# Reviewing a nanobody against a YlxR domain-containing protein

Target, a YlxR domain-containing protein from Coriobacteriia: MTTTRTVRQRSCIACGKLAGKAELMRIVRDPSGAVSFDKTGRAPGRGAYVCSEECFAAACKKKKLDRALKATLGSDEYDRIAADVASAAREARQK

Starting nanobody: QVQLVESGGGLVQPGGSLRLSCAASGFEIDEFFMTWVRQAPGKGPEWIATIYLSGKTSYADSTKGRFTISRDNAKNTLYLQMTSLKPEDTALYYCARSAALEKDLSALEYRGPGTQVTVSS

Structure prediction before any mutation:
């Protein structure tokens, strides 16, 4: 092989695992400052990636999500995003 | 390996109280939504209460004010304190790890075998 295809990679903010962005779940702070789960992976704004439900929860406990998004997240936001992350992880296991 | 084991059920008089426990292993209970569900004979499952990652709680109308969900993260144990028990509370009670906030019982990922609560004179 003379050429290796470059795969766009991101690191999980909780555990540091490098993976293709399609293998990770993205949390985004949009230009208005609102934070949400990015179902498409293409939403505009500052992104942070996690590889699993467990990594999302760990990131929340250590405020890594707040730091990565440069935001202060309230408990309602954390719980809402957690539900979306869990739903996405369950869907991925079912494929 | 994820396991949930309930205990604390039994026979109780109307108006009585019970405290159910759910011992979890294989995961940390403060990292997931944790839910109590009950199933009476011949009926479908009924969502009772959920405790959120934040520690916030939500309750079904049928048990609001009488039942309290809580957790002890150091012991990795979920609780349901039940008071003012009625015959219609008779059911198999089980805890579950949920992928949804509440009421969506199709989102339950893991559940325990349950503990029987019987409210009868």
């Amino acid at each position: 092989m003379t050429t290796t295809r470059t795969v766009r990679q991101r690191s999980c903010i909780a555990c540091g695992k490098l993976a293709g962005k399609a293998e990770l779940m993205r949390i985004v702070r949009d230009p208005s400052g609102a934070v949400s789960f990015d179902k498409t992976g293409r939403a505009p704004g500052r992104g942070a990636y996690v590889c699993s439900e467990e990594c999302f929860a760990a990131a929340c406990k250590k405020k890594k999500l707040d730091r990565a998004l440069k935001a202060t997240l309230g408990s309602d936001e954390y719980d809402r995003i957690a539900a979306d992350v869990a739903s996405a992880a369950r869907e991925a296991r079912q494929k | 390996q994820v396991q949930l084991v309930e205990s604390g059920g039994g026979l109780v008089q109307p108006g009585g109280s019970l405290r159910l426990s759910c011992a979890a292993s294989g995961f940390e209970i403060d990292e997931f939504f944790m839910t109590w569900v009950r199933q009476a004979p011949g009926k479908g499952p009924e969502w009772i209460a959920t405790i959120y990652l934040s520690g916030k709680t939500s309750y079904a109308d049928s048990t609001k004010g009488r039942f309290t969900i809580s957790r002890d993260n150091a012991k990795n144990t979920l609780y349901l304190q039940m008071t003012s028990l009625k015959p219609e509370d008779t059911a198999l009670y089980y805890c579950a790890r949920s992928a949804a906030l509440e009421k969506d019982l199709s989102a339950l990922e893991y559940r325990g075998p349950g503990t029987q609560v019987t409210v009868s004179s």

The site is helical. One stretch of the target presents E53, E54, F56, A57 and K61. Another runs from S75, D76, D79 and R80, across the small side chains of A82, A83, A86 and S87, to R90 and R93. The binder's CDR1 reaches both stretches, CDR2 gathers around target D79, and CDR3 extends toward target R90 and R93.

Numbering is sequential along each chain. All structures and binding outcomes here come from computation, and none is measured. Each design mutates the working design, the best so far, which is initially the starting nanobody.

## L101F + A107Y

The predicted result of L101F + A107Y is a large regression. In CDR3, L101 rests against target A83, while A107 only grazes target R90. Both become aromatic, and the variant cannot be placed reliably on the target. Crowding is possible, but neither mutation can be singled out.

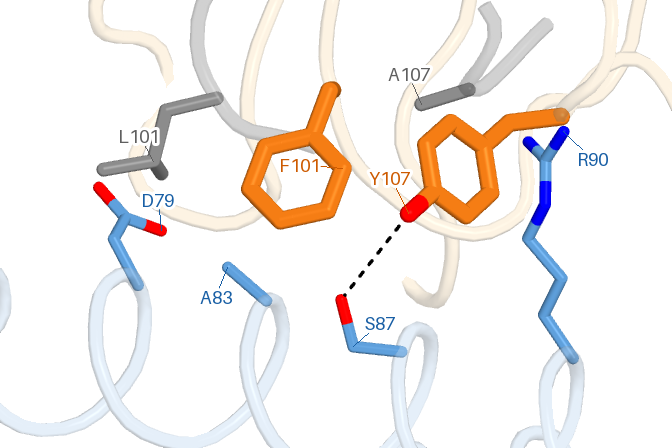
L101F + A107Y near target D79, A83, S87 and R90, with old side chains gray, new ones orange and target residues blue. Here and below, any dashes link polar atoms that lie close in one sampled model; the text goes by what most predictions agree on, which may be fewer bonds.

## Y52L + L101R

The binder with Y52L + L101R should bind more avidly, and it becomes the working design. Leucine at CDR2 position 52 keeps the tyrosine's contact with target D79. R101 still meets target A83 and now lies against target R80 too. Since both arginines are positive, any benefit there presumably comes from packing.

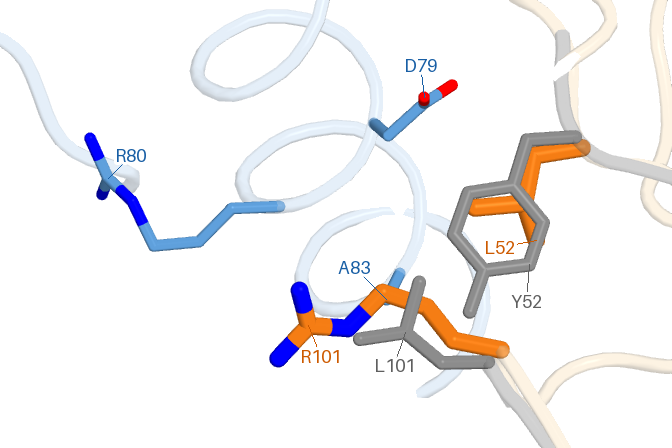
Y52L + L101R beside target D79, R80 and A83.

## L53K + K56H

Once L53K + K56H is introduced, the predicted interaction weakens sharply. In CDR2, L53 touches target A82 and hydrogen-bonds to target D79 through the backbone, while K56 bonds to target S75 and pairs with target D76. No dependable binding mode emerges. Putting charge on a nonpolar contact and replacing a salt-bridging lysine with mostly neutral histidine could both hurt.

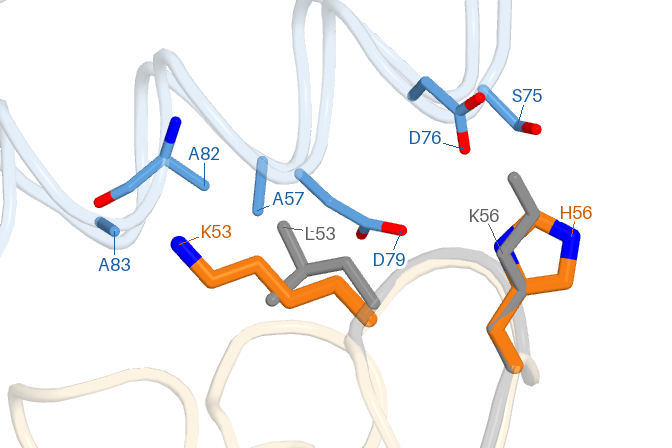
L53K + K56H laid onto the earlier pose, near target S75, D76, D79 and A82.

## E31F + K103D

Modelling suggests that E31F + K103D leaves recognition about the same, so it is not kept. In CDR1, E31 touches target A57 and forms a salt bridge with target K61. Phenylalanine instead spreads over target E54, A57 and K61, perhaps offsetting the lost charge pair. CDR3 position 103 makes no lasting contact either way.

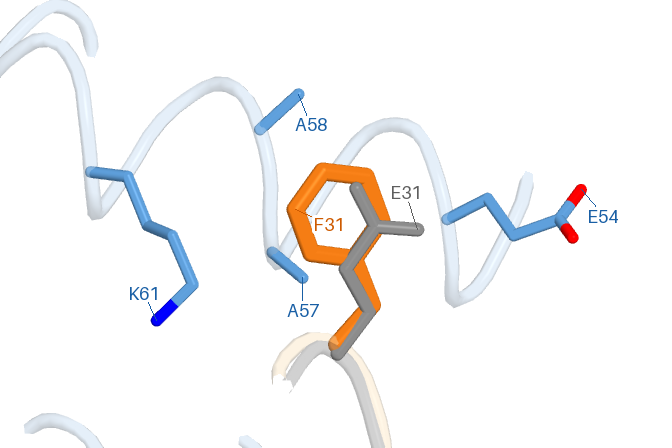
E31F beside target E54, A57 and K61.

## K56P + A99M

For K56P + A99M, the prediction is a severe regression. Proline removes the amine that engages target S75 and D76, and it constrains the CDR2 backbone. Methionine adds bulk in CDR3 where A99 sits against target A86. Either could explain why the complex is no longer modelled with confidence.

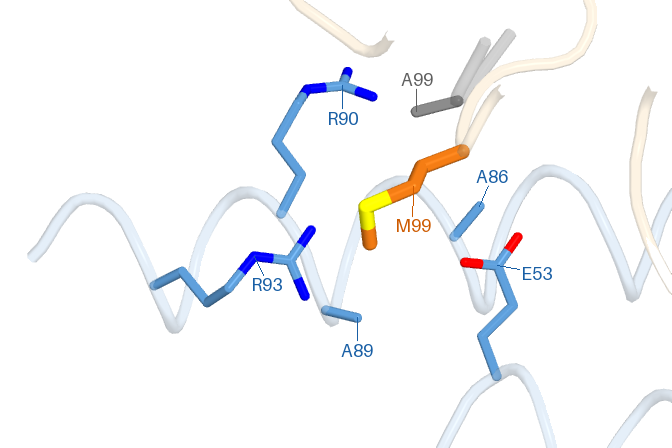
A99M near target A86, R90 and R93.

## S54R + R101P

With S54R + R101P, the binder is expected to bind far less avidly. CDR2's S54 makes both side-chain and backbone hydrogen bonds to target D79, and R101 lies against target R80 and A83. The variant's placement is uncertain. Arginine may be too long for the serine's role despite its favorable charge, and proline may distort CDR3.

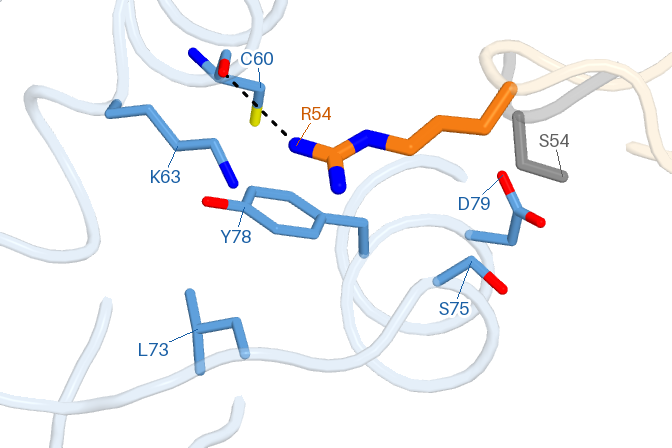
S54R near target S75, Y78 and D79.

## F32H + E109D

Introducing F32H + E109D strengthens the computed interaction, and both mutations carry forward. In CDR1, histidine keeps the phenylalanine's packing against target E53 and E54 and adds hydrogen bonds to both. In CDR3, D109 retains the salt bridge to target R93 and adds one to target R90, though it stays near the like charge of target E53. Both plausibly suit these charged surroundings better.

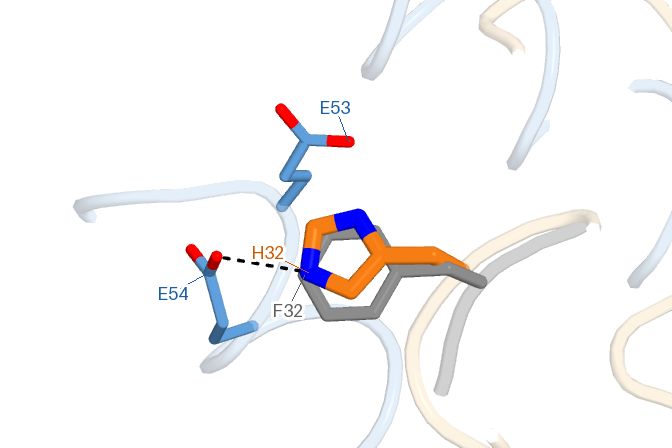
F32H beside target E53 and E54.

## F33T + L53W

The model indicates that F33T + L53W greatly hinders recognition. CDR1's F33 covers target D79, A82 and A83, while binder L53 fits against target A57 and A82. The variant finds no convincing position. Threonine may leave the alanines uncovered, and tryptophan may overfill the leucine's space.

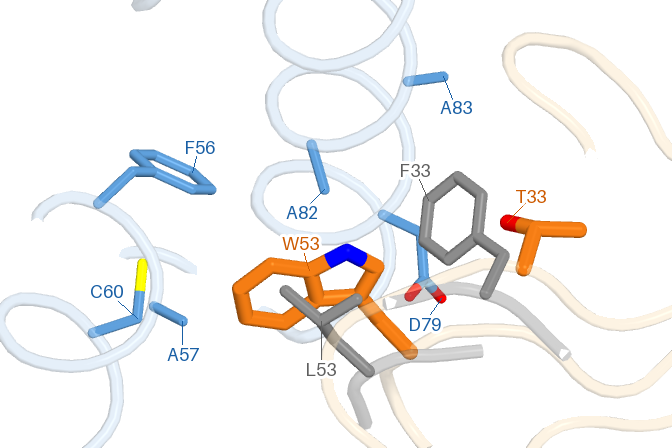
F33T + L53W near target A57, D79, A82 and A83.

## E31D + L108I

E31D + L108I is a predicted improvement and becomes the working design. The shorter D31 keeps the contact with target A57 and the salt bridge to target K61, and adds packing against target E54. CDR3 position 108 loses a glancing contact with target R90. That arginine now touches binder A99 and shifts a backbone hydrogen bond from binder S106 to S98, so part of the gain may be indirect.

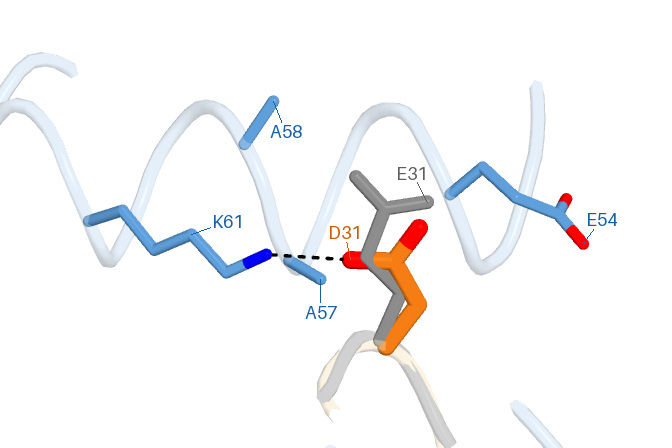
E31D beside target E54, A57 and K61.

## D109L + Y110M

The binder carrying D109L + Y110M should bind less avidly. L109 still touches target R90 but cannot form the aspartate's salt bridges to target R90 and R93. Binder S98 and A99 also lose their contacts with that first arginine. Position 110 has no stable contact before or after, making the lost charge the likelier cause.

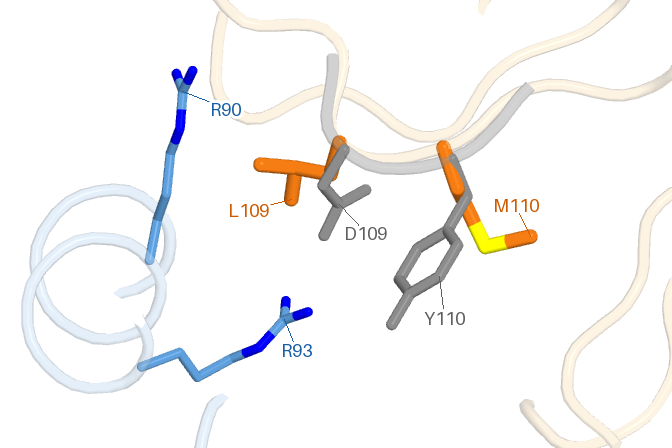
D109L + Y110M near target R90 and R93.

## L52Y + A99D

With L52Y + A99D in place, the modelled interaction weakens greatly. Position 52 meets target D79 with either side chain. A99 lies against target A86 and R90, whereas D99 meets target A86 and S87 and gains no salt bridge. Binder S98 loses target R90 and binder R101 loses target R80, suggesting that CDR3 is displaced.

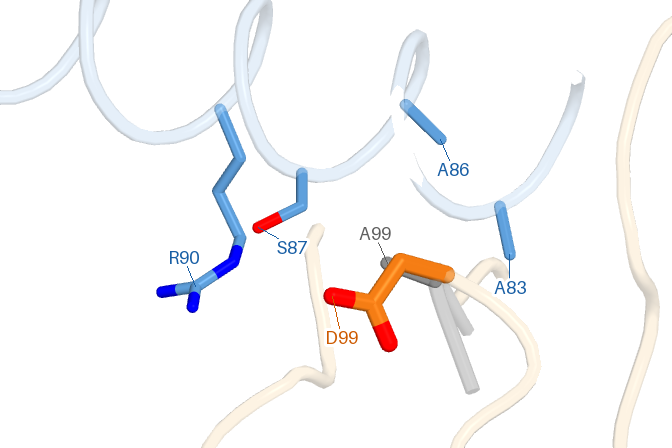
A99D beside target A86, S87 and R90.

## D30E + L53S

Modelling suggests that D30E + L53S severely impairs recognition. CDR1's D30 pairs with target K61, and L53 nestles against target F56, A57 and A82. No trustworthy complex results. Glutamate preserves the charge while serine gives up most of the nonpolar surface, so L53S is the stronger suspect, though it is not tested alone.

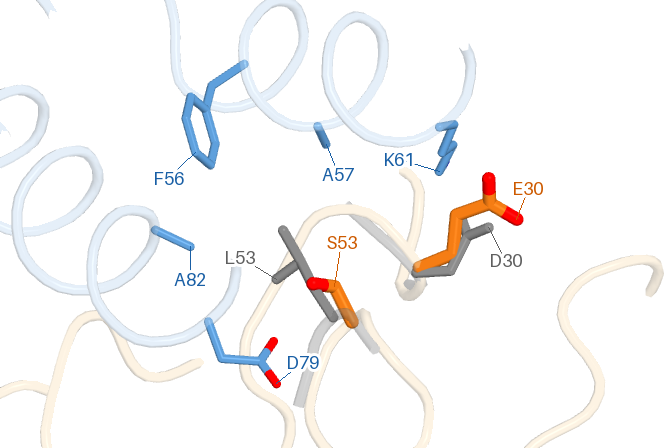
D30E + L53S laid onto the earlier pose, near target F56, A57, K61 and A82.

## R101L + D109E

R101L + D109E, which restores two starting residues, is computed to be a large regression. Position 101 trades target R80 for target D79 and A83. E109 still touches target R90 but loses the salt bridges to target R90 and R93 and approaches the acidic target E53. Side-chain length appears to matter here as well as charge.

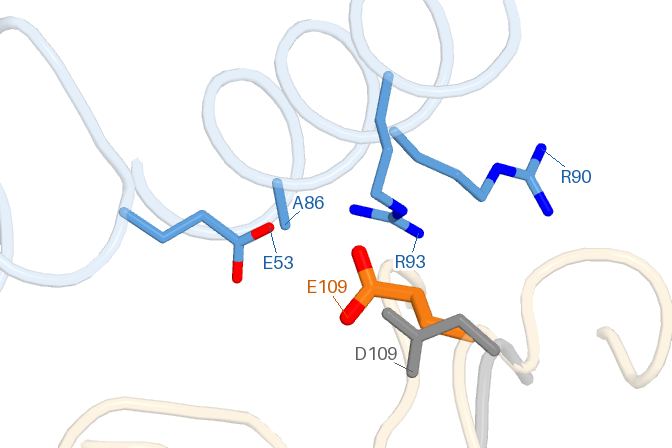
D109E near target E53, R90 and R93.

## L52H + R101Y

The L52H + R101Y binder should hold the target much less avidly. The working design sets L52 against target D79 and R101 against target R80. With rings at both positions, the binding geometry is unresolved, so contacts cannot explain the loss.

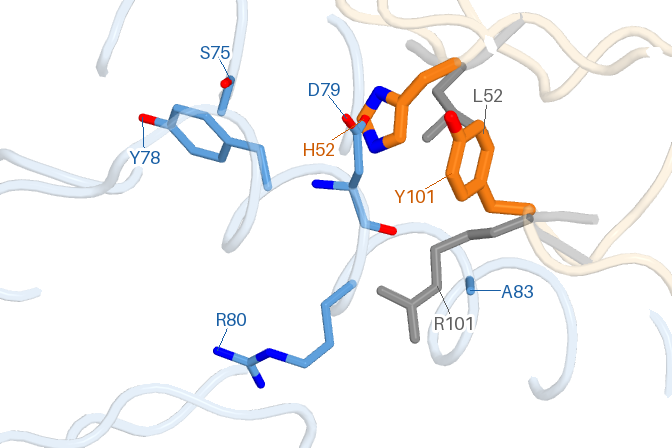
L52H + R101Y laid onto the earlier pose, near target D79, R80 and A83.

## D31N + R97Y

After D31N + R97Y, the predicted interaction is far weaker. N31 keeps target A57 but loses target E54, and its link to target K61 drops from a salt bridge to a hydrogen bond. In CDR3, Y97 removes a positive charge near target R90 and R93 but makes no lasting contact, and binder S98 loses its bond to target R90. Any relief from repulsion seems outweighed.

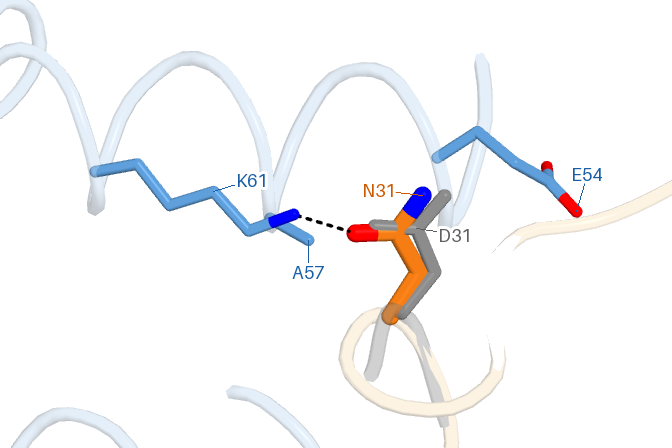
D31N beside target E54, A57 and K61.

## D31L + R101N

In the model, D31L + R101N strongly hinders recognition. L31 keeps the packing against target E54 and A57 but no longer engages target K61. N101 gives up target R80 and only brushes target A83. Target R90 also loses its bond to binder S98 and its salt bridge to binder D109, so the damage appears widespread.

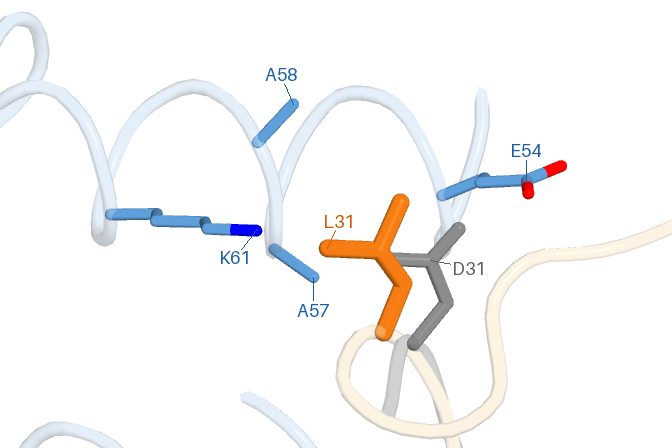
D31L beside target E54, A57 and K61.

## L53E + K56R

The forecast for L53E + K56R is a steep regression, with no reliable placement on the target. Arginine retains the positive charge that K56 offers target D76. Glutamate, however, brings a charge to the nonpolar patch of target F56, A57 and A82, close to the acidic target D79, and is the more probable cause.

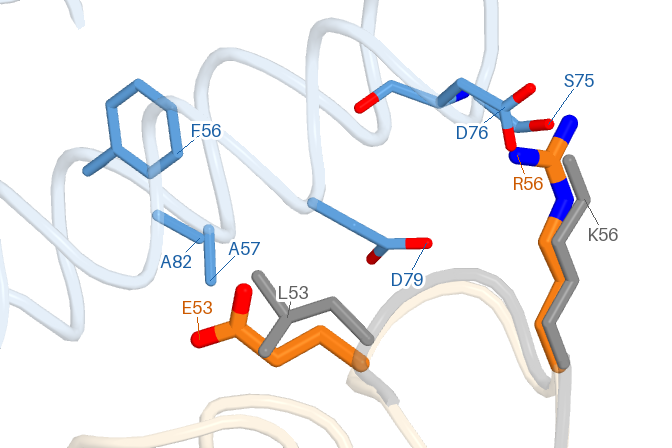
L53E + K56R laid onto the earlier pose, near target F56, A57, D76, D79 and A82.

## D31Y + H32N

With D31Y + H32N, binding is expected to be much less avid. Y31 spreads across target E54, A57, A58 and K61 but forfeits the salt bridge. N32 loses the histidine's hydrogen bonds to target E53 and E54 and only skims the surface. Since an aromatic at 31 is tolerated in E31F + K103D, H32N may account for much of the loss.

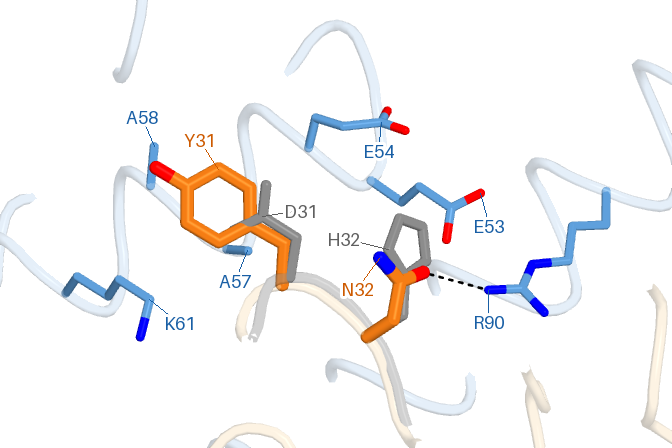
D31Y + H32N near target E53, E54, A57 and K61.

## The resulting design and what the target wants

The best design carries E31D + F32H + Y52L + L101R + L108I + E109D. Its interface is confidently modelled, and it is predicted to bind far better than the starting nanobody.

Final sequence: QVQLVESGGGLVQPGGSLRLSCAASGFEIDDHFMTWVRQAPGKGPEWIATILLSGKTSYADSTKGRFTISRDNAKNTLYLQMTSLKPEDTALYYCARSAAREKDLSAIDYRGPGTQVTVSS

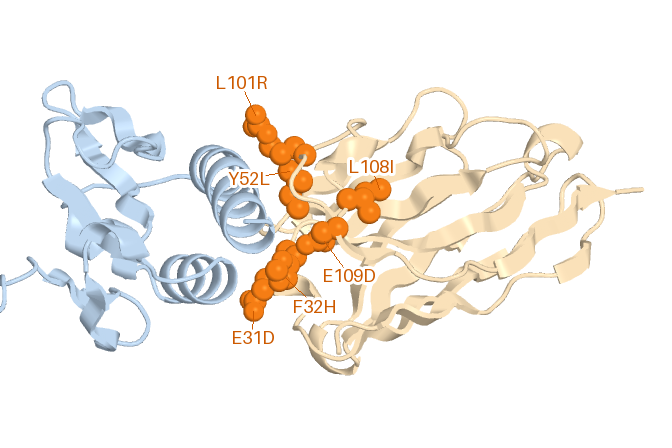
The final complex, with the target pale blue, the binder pale orange and side chains that differ from the start as orange spheres.

Every design changes two residues, so preferences at single positions are inferences. The predictions favor a hydrophobic center, with binder F33 over target A82 and A83 and binder L53 against target F56, A57 and A82. Around target D79 and R80, they favor leucine at binder position 52, a small hydrogen-bonding serine at 54 and a long arginine at 101.

At the edges, they favor matched polar groups: binder D30 and D31 for target K61, binder H32 for target E53 and E54, binder K56 for target S75 and D76, and the short binder D109 for target R90 and R93. A small A99 accompanies close CDR3 backbone contact with target R90.

The predictions argue against charged, very small or bulky replacements for binder L53, shrinking F33, enlarging S54, A99 or A107, proline at 56 or 101, and removing the charge at 109. Extra packing at 31 in place of its salt bridge appears at best to break even.